Reshaping a nanobody against a Chitinophaga peptidase C39 domain

The starting design was a 126-residue nanobody with its long CDR3 loop draped across the strands of a peptidase C39 domain-containing protein from Chitinophaga. Every structure and binding verdict here came from computation, with no experiment behind it. Residues are numbered sequentially along each chain, without an antibody numbering scheme.

Target sequence: MDMIQTSNPQSKKHPFPHCKQRGKTDDGPACLHILSTHFGKNFTPEYVRSLWATAESGSPLQDLGDAAGKIGFGTLGAKVSLADLLSLDLLPCIGYWDQRRFIVVYKIRGDKIYVSDPAAGLITLDKSDFLRGWTQDGEYGIMLYLDPSPPDF

Starting nanobody: QVQLVESGGGLVQAGGSLRLSCAASGRTSSILIIGWFRQAPGKEREIVGAIRWRSGKAYYADSVRGRVTISRDYAQNTVYLQMNSLKPEDTAVYYCAALLLGNGVIILDSNGYLYWGQGTQVTVSS

Folding the sequences together gives this model.
Amino acid sequence: MDMIQTSNPQSKKHPFPHCKQRGKTDDGPACLHILSTHFGKNFTPEYVRSLWATAESGSPLQDLGDAAGKIGFGTLGAKVSLADLLSLDLLPCIGYWDQRRFIVVYKIRGDKIYVSDPAAGLITLDKSDFLRGWTQDGEYGIMLYLDPSPPDF
Amino acid sequence: QVQLVESGGGLVQAGGSLRLSCAASGRTSSILIIGWFRQAPGKEREIVGAIRWRSGKAYYADSVRGRVTISRDYAQNTVYLQMNSLKPEDTAVYYCAALLLGNGVIILDSNGYLYWGQGTQVTVSS
């Protein structure tokens, strides 16, 4: 068994995980799969998708949060600025893009925003393009932060 | 469901030091982040810094970097703001605020979704 508590594997310049969605409604499961992989889980995409089996269809963000909770994540859904994401150490997180779908935001360096997008794969956006898609007002966007359960303290 | 109470404010001479406390009660196991904020007269509330509850990792605004330290006593559910080399410009009401985890999604905005304390006054005289 590999002792995963030691270092952040991402510090060795491995690419951030990605998961392509299977259709327009698979972005939530894909984002959850991306983050579960990042935190060391080895779920199949089908298992992750199954977490929506009891979801109500009226709130995709709530359904995603509930699915994440079923596999042990704590969640925080919030409307925050880009600066808040950094100052509150909320990356990686799931961003609510274009008021209709989900992406994973995993790193911000200067004016570059690093995204694992179920539709486009690993992409890099400049700040203005990111804010255009992530926010309605140019300043605040909706995000879901997933905190892995801390059973190993 | 979280209640926050700040204490430790008061009058201090410029160049002095002061330690503020933020005592949390209620559903404290759900706390993700405690932030320290301040509001000077006639100004907007601004972040001073924040601490990730479980890891103890702290972040600081540029305006106070090098002069403040945020720490937590996990057993006492208390966060501290140690301020050194105080200046008259640091005069403000200081607030702590909490971001909480849940099993579902709670939509917060920057203006109203954090749980806030009542504030403690810090006055730095020249």
């Amino acid at each position: 068994m590999d002792m995963i508590q030691t270092s952040n594997p991402q510090s060795k310049k491995h690419p951030f995980p990605h998961c392509k969605q299977r259709g327009k409604t698979d972005d939530g499961p894909a984002c959850l799969h991306i983050l579960s992989t990042h935190f060391g889980k080895n779920f199949t995409p089908e298992y992750v998708r199954s977490l929506w089996a009891t979801a109500e269809s009226g709130s995709p963000l709530q359904d995603l949060g509930d699915a994440a909770g079923k596999i042990g994540f704590g969640t925080l859904g919030a409307k925050v600025s880009l600066a808040d994401l950094l100052s509150l150490d909320l990356l990686p997180c799931i961003g609510y893009w274009d008021q209709r779908r989900f992406i994973v935001v995993y790193k911000i360096r200067g004016d570059k925003i690093y995204v694992s997008d179920p539709a486009a794969g690993l992409i890099t956006l400049d700040k203005s393009d990111f804010l255009r898609g992530w926010t309605q007002d140019g300043e605040y966007g909706i995000m879901l932060y997933l905190d892995p359960s801390p059973p190993d303290f | 469901q979280v209640q926050l109470v700040e204490s430790g404010g008061g009058l201090v001479q410029a160049g002095g030091s002061l330690r503020l406390s933020c005592a949390a009660s209620g559903r404290t196991s759900s706390i993700l982040i405690i932030g320290w904020f301040r509001q000077a007269p006639g100004k907007e509330r601004e972040i001073v810094g924040a601490i990730r509850w479980r890891s103890g990792k702290a972040y600081y605004a540029d305006s106070v970097r090098g002069r403040v330290t945020i720490s937590r006593d996990y057993a006492q559910n208390t966060v501290y703001l140690q301020m050194n080399s105080l200046k008259p410009e640091d005069t403000a009401v200081y607030y702590c605020a909490a971001l909480l985890l849940g099993n579902g999604v709670i939509i917060l905005d920057s203006n109203g979704y954090l749980y806030w304390g009542q504030g403690t006054q810090v006055t730095v005289s020249s």

The binder's CDR3 made backbone hydrogen bonds to the target's Thr75 and Lys79 and laid nonpolar side chains against Leu61, Leu76 and Ala78. From CDR2, Arg52 and Lys57 formed salt bridges with the target's Asp89, while Arg54 rested on Pro150. In CDR1, Leu32 met the target's Tyr145 and Asp147, and Ile33 met Leu88. All substitutions below were in the binder.

Trial 1 made Gly102→Ile in CDR3, and predicted binding was essentially unchanged. Both residues hydrogen-bonded to the target's Thr75 through the backbone, which probably explains why the side chain mattered little. The binder's Ile107 lost contact with the target's Leu61, and the starting design remained the running best.

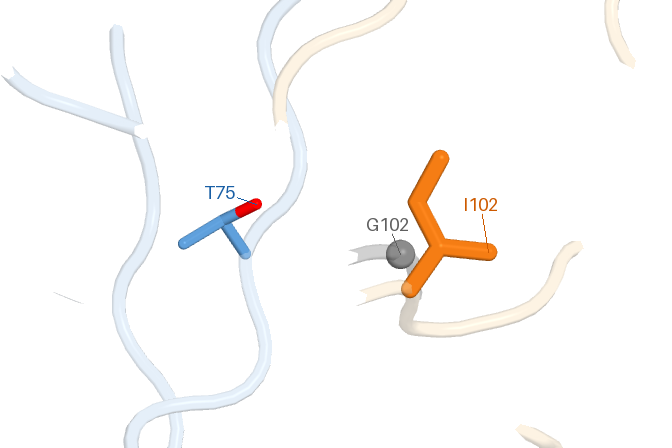
Gly102→Ile beside the target's Thr75, with the old side chain in gray, the new one in orange and target residues in blue. Dashes in these pictures mark polar contacts in a single prediction; the text counts only contacts that most of the models share.

Trial 2, Leu100→Pro in CDR3, scored about level with the running best. Leucine had only grazed the target's Thr75 and Leu76, and proline still grazed Leu76, so there was apparently little to lose. The substitution was not kept.

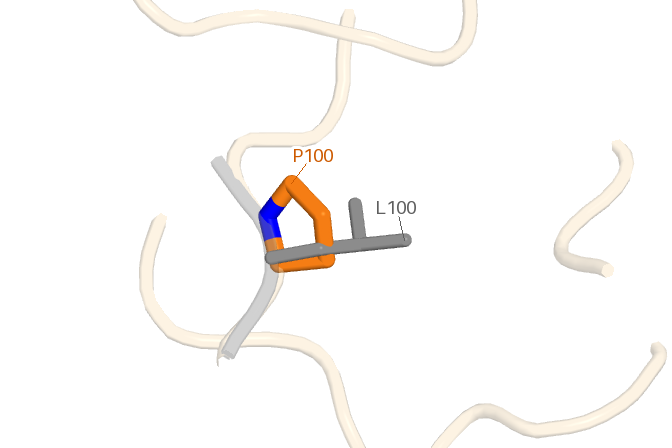
Leu100→Pro, with no target residue close enough to be drawn.

Trial 3 paired Arg52→Phe in CDR2 with Asn103→Ser in CDR3, and predicted affinity was lower. The model could not place this variant reliably. Arg52 had supplied a salt bridge to the target's Asp89 and a hydrogen bond to Tyr145, which a phenyl ring cannot replace. Asn103 had only skimmed the surface, making the arginine the likelier loss, though neither substitution was tested alone.

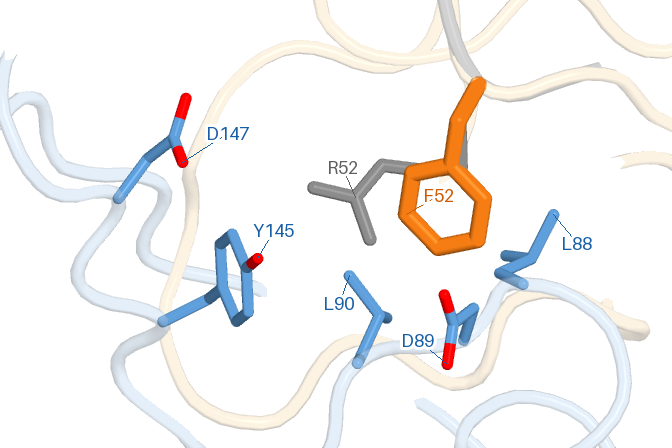
Arg52→Phe laid onto the earlier pose, near the target's Leu88, Asp89 and Tyr145.

With Arg54→Asn in CDR2 and Leu114→Asp in CDR3, trial 4 was less likely to bind, by the model. Again no dependable pose emerged. Arg54 had lain against the target's Pro150, while Leu114 had no lasting contact. Either the shorter reach at 54 or the new charge at 114 could have been responsible.

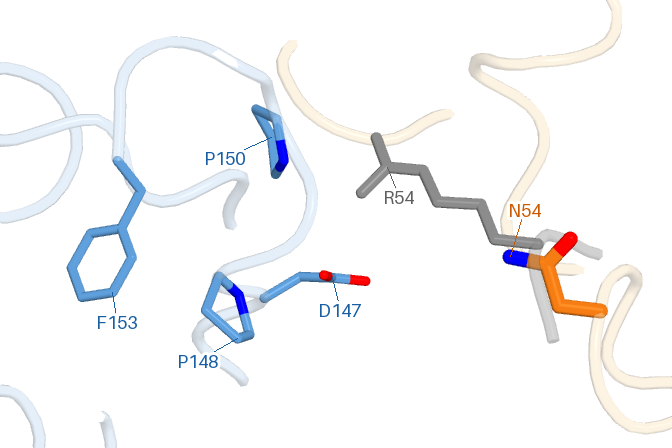
Arg54→Asn near the target's Asp147, Pro148 and Pro150.

Trial 5 combined Leu100→Gln and Gly112→Leu in CDR3, and predicted binding improved. Gln100 merely brushed the target's Leu76, but Leu112 reached Val80, where glycine had offered nothing. The pose shifted, with the binder's Ile106 taking over contact with the target's Leu61 from Val105 and Ile107. The added nonpolar contact is a plausible cause, although the pair was never separated. This became the running best.

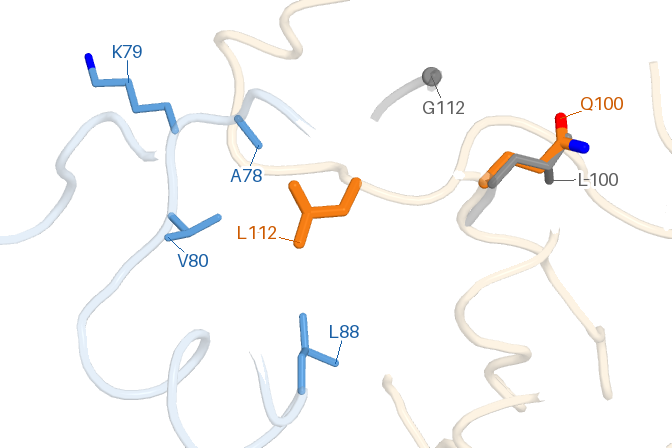
Gly112→Leu and Leu100→Gln, with the old binder laid onto the new pose near the target's Ala78, Lys79, Val80 and Leu88.

Trial 6 added Leu99→Ile and Asp109→Arg, both in CDR3, and scored above the running best. Ile99 sat on the target's Leu76 as leucine had, and Arg109 only lightly touched Ala78 and Lys79. Nearby, the binder's Ile106 gained contact with the target's Gln62, and Leu108 with Ala78. The loop may have settled more closely, but the substituted residues' own contacts did not explain the gain. Both were carried forward.

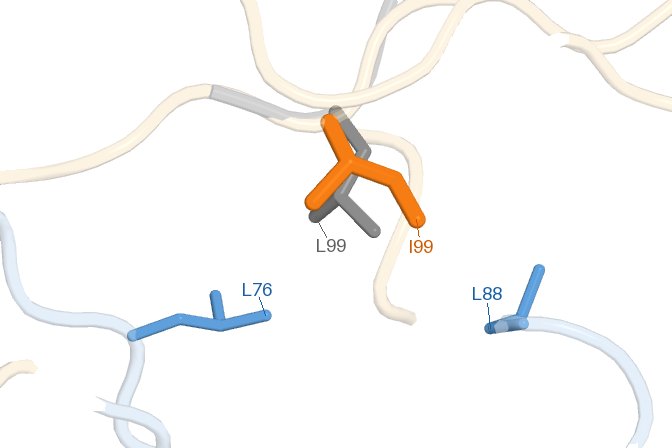
Leu99→Ile beside the target's Leu76 and Leu88.

In trial 7, Leu32→Gln in CDR1 and Leu112→Ile in CDR3 gave much lower predicted affinity. No trustworthy pose was found. Leu32 had pressed against the target's Tyr145, and Leu112 against Ala78 and Val80. A polar amide at the first site or earlier branching at the second may have spoiled that fit.

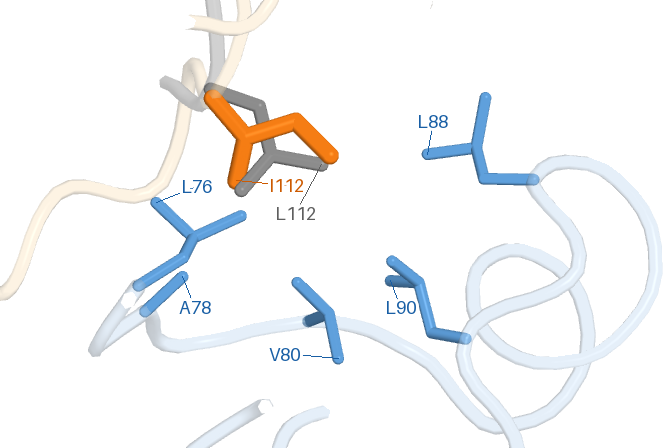
Leu112→Ile near the target's Ala78, Val80 and Leu88.

Trial 8, Leu32→Ile with Ile106→Thr in CDR3, was inferior by the score. Ile32 kept the target's Tyr145 and added Leu76. Ile106, however, had nestled among the target's Leu61, Gln62, Gly65, Gly77 and Leu144, whereas threonine only grazed Gly77. Backbone hydrogen bonds to Gln62 also disappeared. The smaller, more polar threonine probably underfilled this patch, though Ile32 may have contributed.

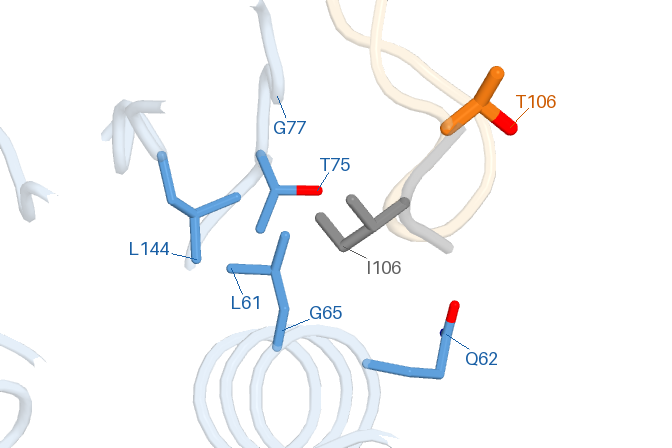
Ile106→Thr among the target's Leu61, Gln62, Gly65, Gly77 and Leu144.

Trial 9 brought Leu32→Pro and Arg109→Gln, and predicted binding was sharply reduced. Gln109 made backbone hydrogen bonds with the target's Gly77 and Lys79, but Pro32 left Tyr145 and only skimmed Asp147. Losing leucine's packing, perhaps with a proline-induced change in CDR1 shape, seems the likelier explanation.

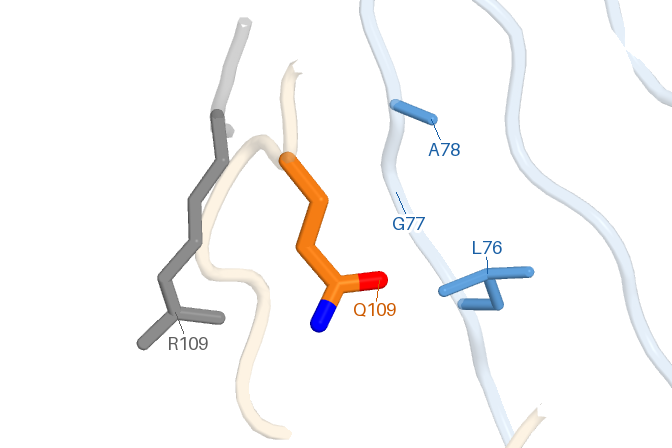
Arg109→Gln beside the target's Leu76, Gly77 and Ala78.

Trial 10 made Leu108→Ile alone in CDR3, and the variant was more likely to bind, by the model. The side chain kept the target's Gly77, Ala78 and Ile142 and traded Leu61 for Lys79. Elsewhere, the binder's Ile99 gained the target's Leu88 and Ile106 moved from Leu61 to Thr75, while Leu112 lost Val80. Isoleucine branches at the beta carbon and favors an extended backbone, which may suit a residue lying along a target strand. This became the running best.

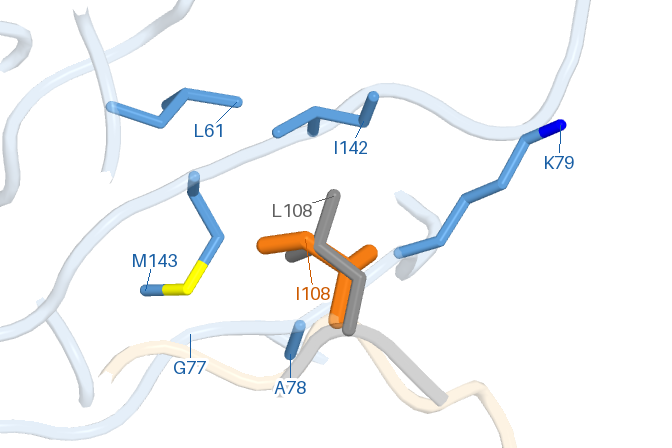
Leu108→Ile near the target's Gly77, Ala78, Lys79 and Ile142.

Trial 11, with Leu112→Asn and Tyr113→His in CDR3, scored far below the running best. Leu112 had rested on the target's Ala78 and Tyr113 had brushed Leu88, but neither replacement held a contact. The pose shifted, and the binder's Gly104 and Ile106 lost their backbone hydrogen bonds to the target's Gln62. More polar residues here may have unsettled the whole loop.

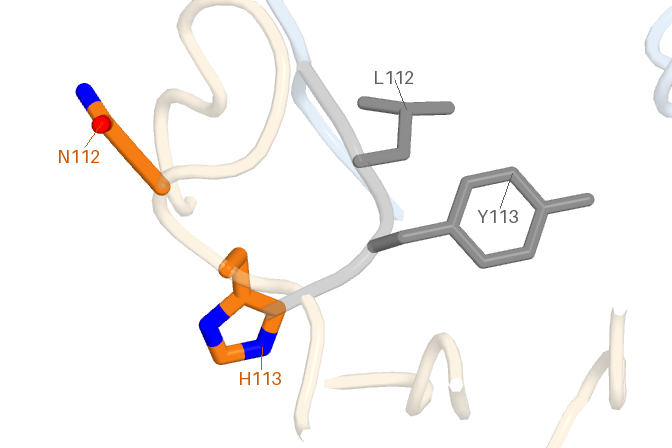
Leu112→Asn and Tyr113→His, with the old binder laid onto the new pose and no target residue close enough to be drawn.

For trial 12, Ile108→Val, predicted affinity held about steady. Valine gave up the target's Gly77 but retained Ala78, Lys79 and Ile142, and the binder's Ile106 regained Leu61. Since valine is also beta-branched, shape seemed to matter more here than an extra carbon. Ile108 stayed.

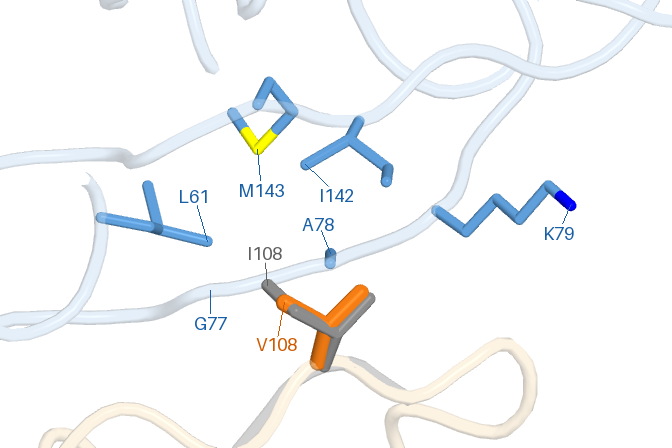
Ile108→Val near the target's Ala78, Lys79 and Ile142.

Trial 13 made Lys57→Tyr in CDR2 and left predicted binding about the same. A salt bridge to the target's Asp89 gave way to ring packing against that residue. The lysine's charge therefore looked dispensable, perhaps because the binder's Arg52 already paired with Asp89. The tyrosine was not kept.

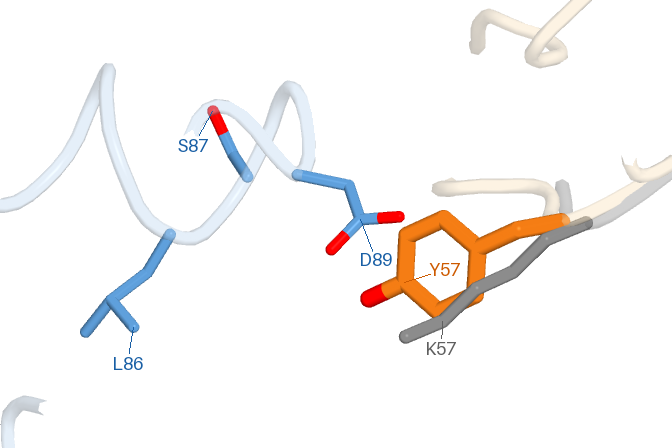
Lys57→Tyr beside the target's Leu86, Ser87 and Asp89.

Trial 14 joined Leu32→Phe to Arg54→His and was far inferior by the score. Phe32 touched more of the target, adding Leu76 and Leu90 to Tyr145, while His54 kept Ser149 but lost Pro150. The binder's Ile33 came off the target's Leu88, and Gly104 lost its hydrogen bond to Thr75. The bulky ring may have displaced its neighbors, or histidine may have been too short.

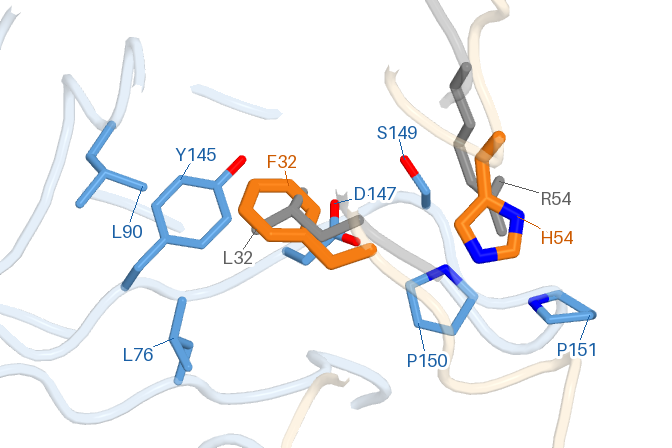
Leu32→Phe and Arg54→His near the target's Leu76, Leu90, Tyr145, Ser149 and Pro150.

After Leu32→Ala and Arg109→Met in trial 15, predicted affinity was far lower. Met109 kept the backbone hydrogen bond with the target's Lys79 and added one with Gly77. Ala32 made no lasting contact, and although the binder's Leu101 reached the target's Tyr145, Arg52 lost its hydrogen bond to the Leu88 backbone. Alanine was probably too small, but as in trial 9, removing Arg109 could also have mattered.

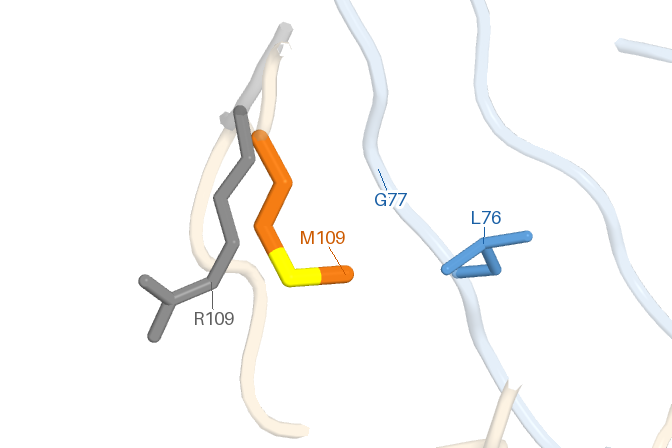
Arg109→Met beside the target's Leu76 and Gly77.

Trial 16, Arg54→Thr with Tyr113→Ile, was much less likely to bind, by the model. Threonine only grazed the target's Asp147 and Pro148, where arginine had lain along Ser149 and Pro150. Ile113 lost tyrosine's light touch on Leu88, and hydrogen bonds to the target's Leu88 and Gln62 disappeared elsewhere. Reach at 54 may matter, as may a ring at 113 that supports the loop.

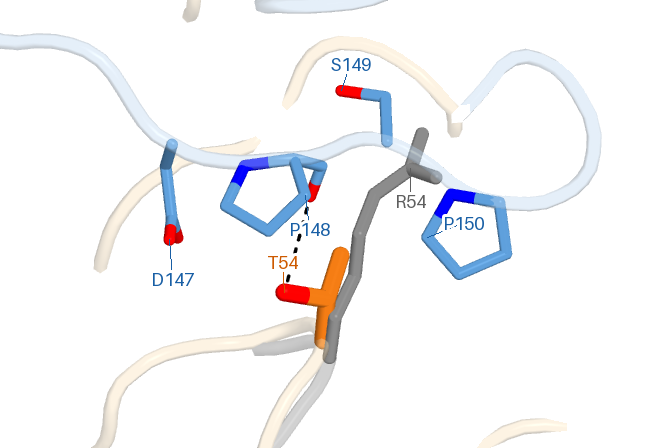
Arg54→Thr, with the old binder laid onto the new pose near the target's Asp147, Pro148, Ser149 and Pro150.

Trial 17 made Ile106→Leu and Ile108→Leu, and predicted binding was reduced. Leu106 still contacted the target's Gln62 and Leu144 and picked up Leu61 and Gly77, but lost Gly65, Thr75 and the backbone hydrogen bond to Gln62. Leu108 retained only Ala78. Reversing trial 10's substitution probably accounted for at least part of the drop.

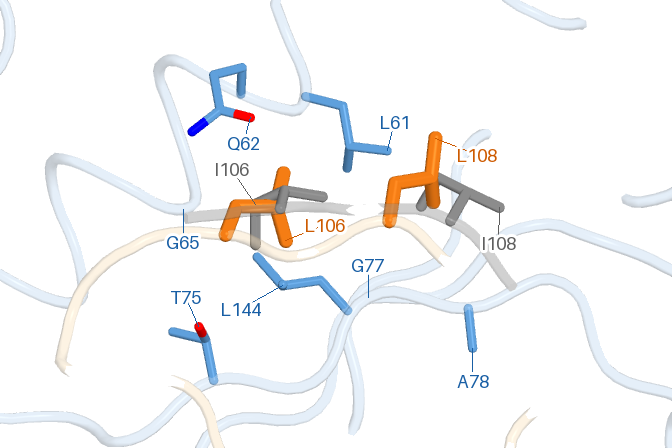
Ile106→Leu and Ile108→Leu near the target's Leu61, Gln62, Gly77, Ala78 and Leu144.

The overall best was the design from trial 10, carrying Leu99→Ile, Leu100→Gln, Leu108→Ile, Asp109→Arg and Gly112→Leu. It scored far above the starting design, and its interface was modelled with confidence.

Final nanobody: QVQLVESGGGLVQAGGSLRLSCAASGRTSSILIIGWFRQAPGKEREIVGAIRWRSGKAYYADSVRGRVTISRDYAQNTVYLQMNSLKPEDTAVYYCAAIQLGNGVIIIRSNLYLYWGQGTQVTVSS

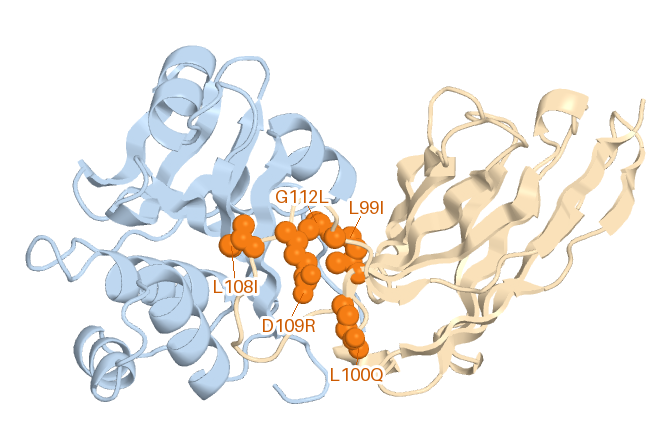
The final complex, with the target in pale blue, the binder in pale orange and the side chains that differ from the start as orange spheres.

Against this target, the predictions favor a CDR3 that hydrogen-bonds through its backbone to the target's Gln62, Thr75 and Lys79, with well-fitted nonpolar side chains alongside. The clearest preference is for a beta-branched residue at binder position 108, isoleucine or valine, over the target's Ala78 and Ile142. Evidence from paired substitutions also supports Ile106 against the target's Gln62 and Leu144, Leu112 against Ala78, and Ile99 against Leu76 and Leu88.

Outside CDR3, the predictions favor the binder's Leu32 on the target's Tyr145, Arg52 paired with Asp89, and the long Arg54 along Ser149 and Pro150. Binder positions 57, 100 and 102 look more forgiving. The changes to avoid are shorter residues at 54, polar ones at 106 or 112, and replacement of Leu32, Arg52 or Tyr113. Each accompanied lower predicted affinity, though always with a second substitution that may share the blame.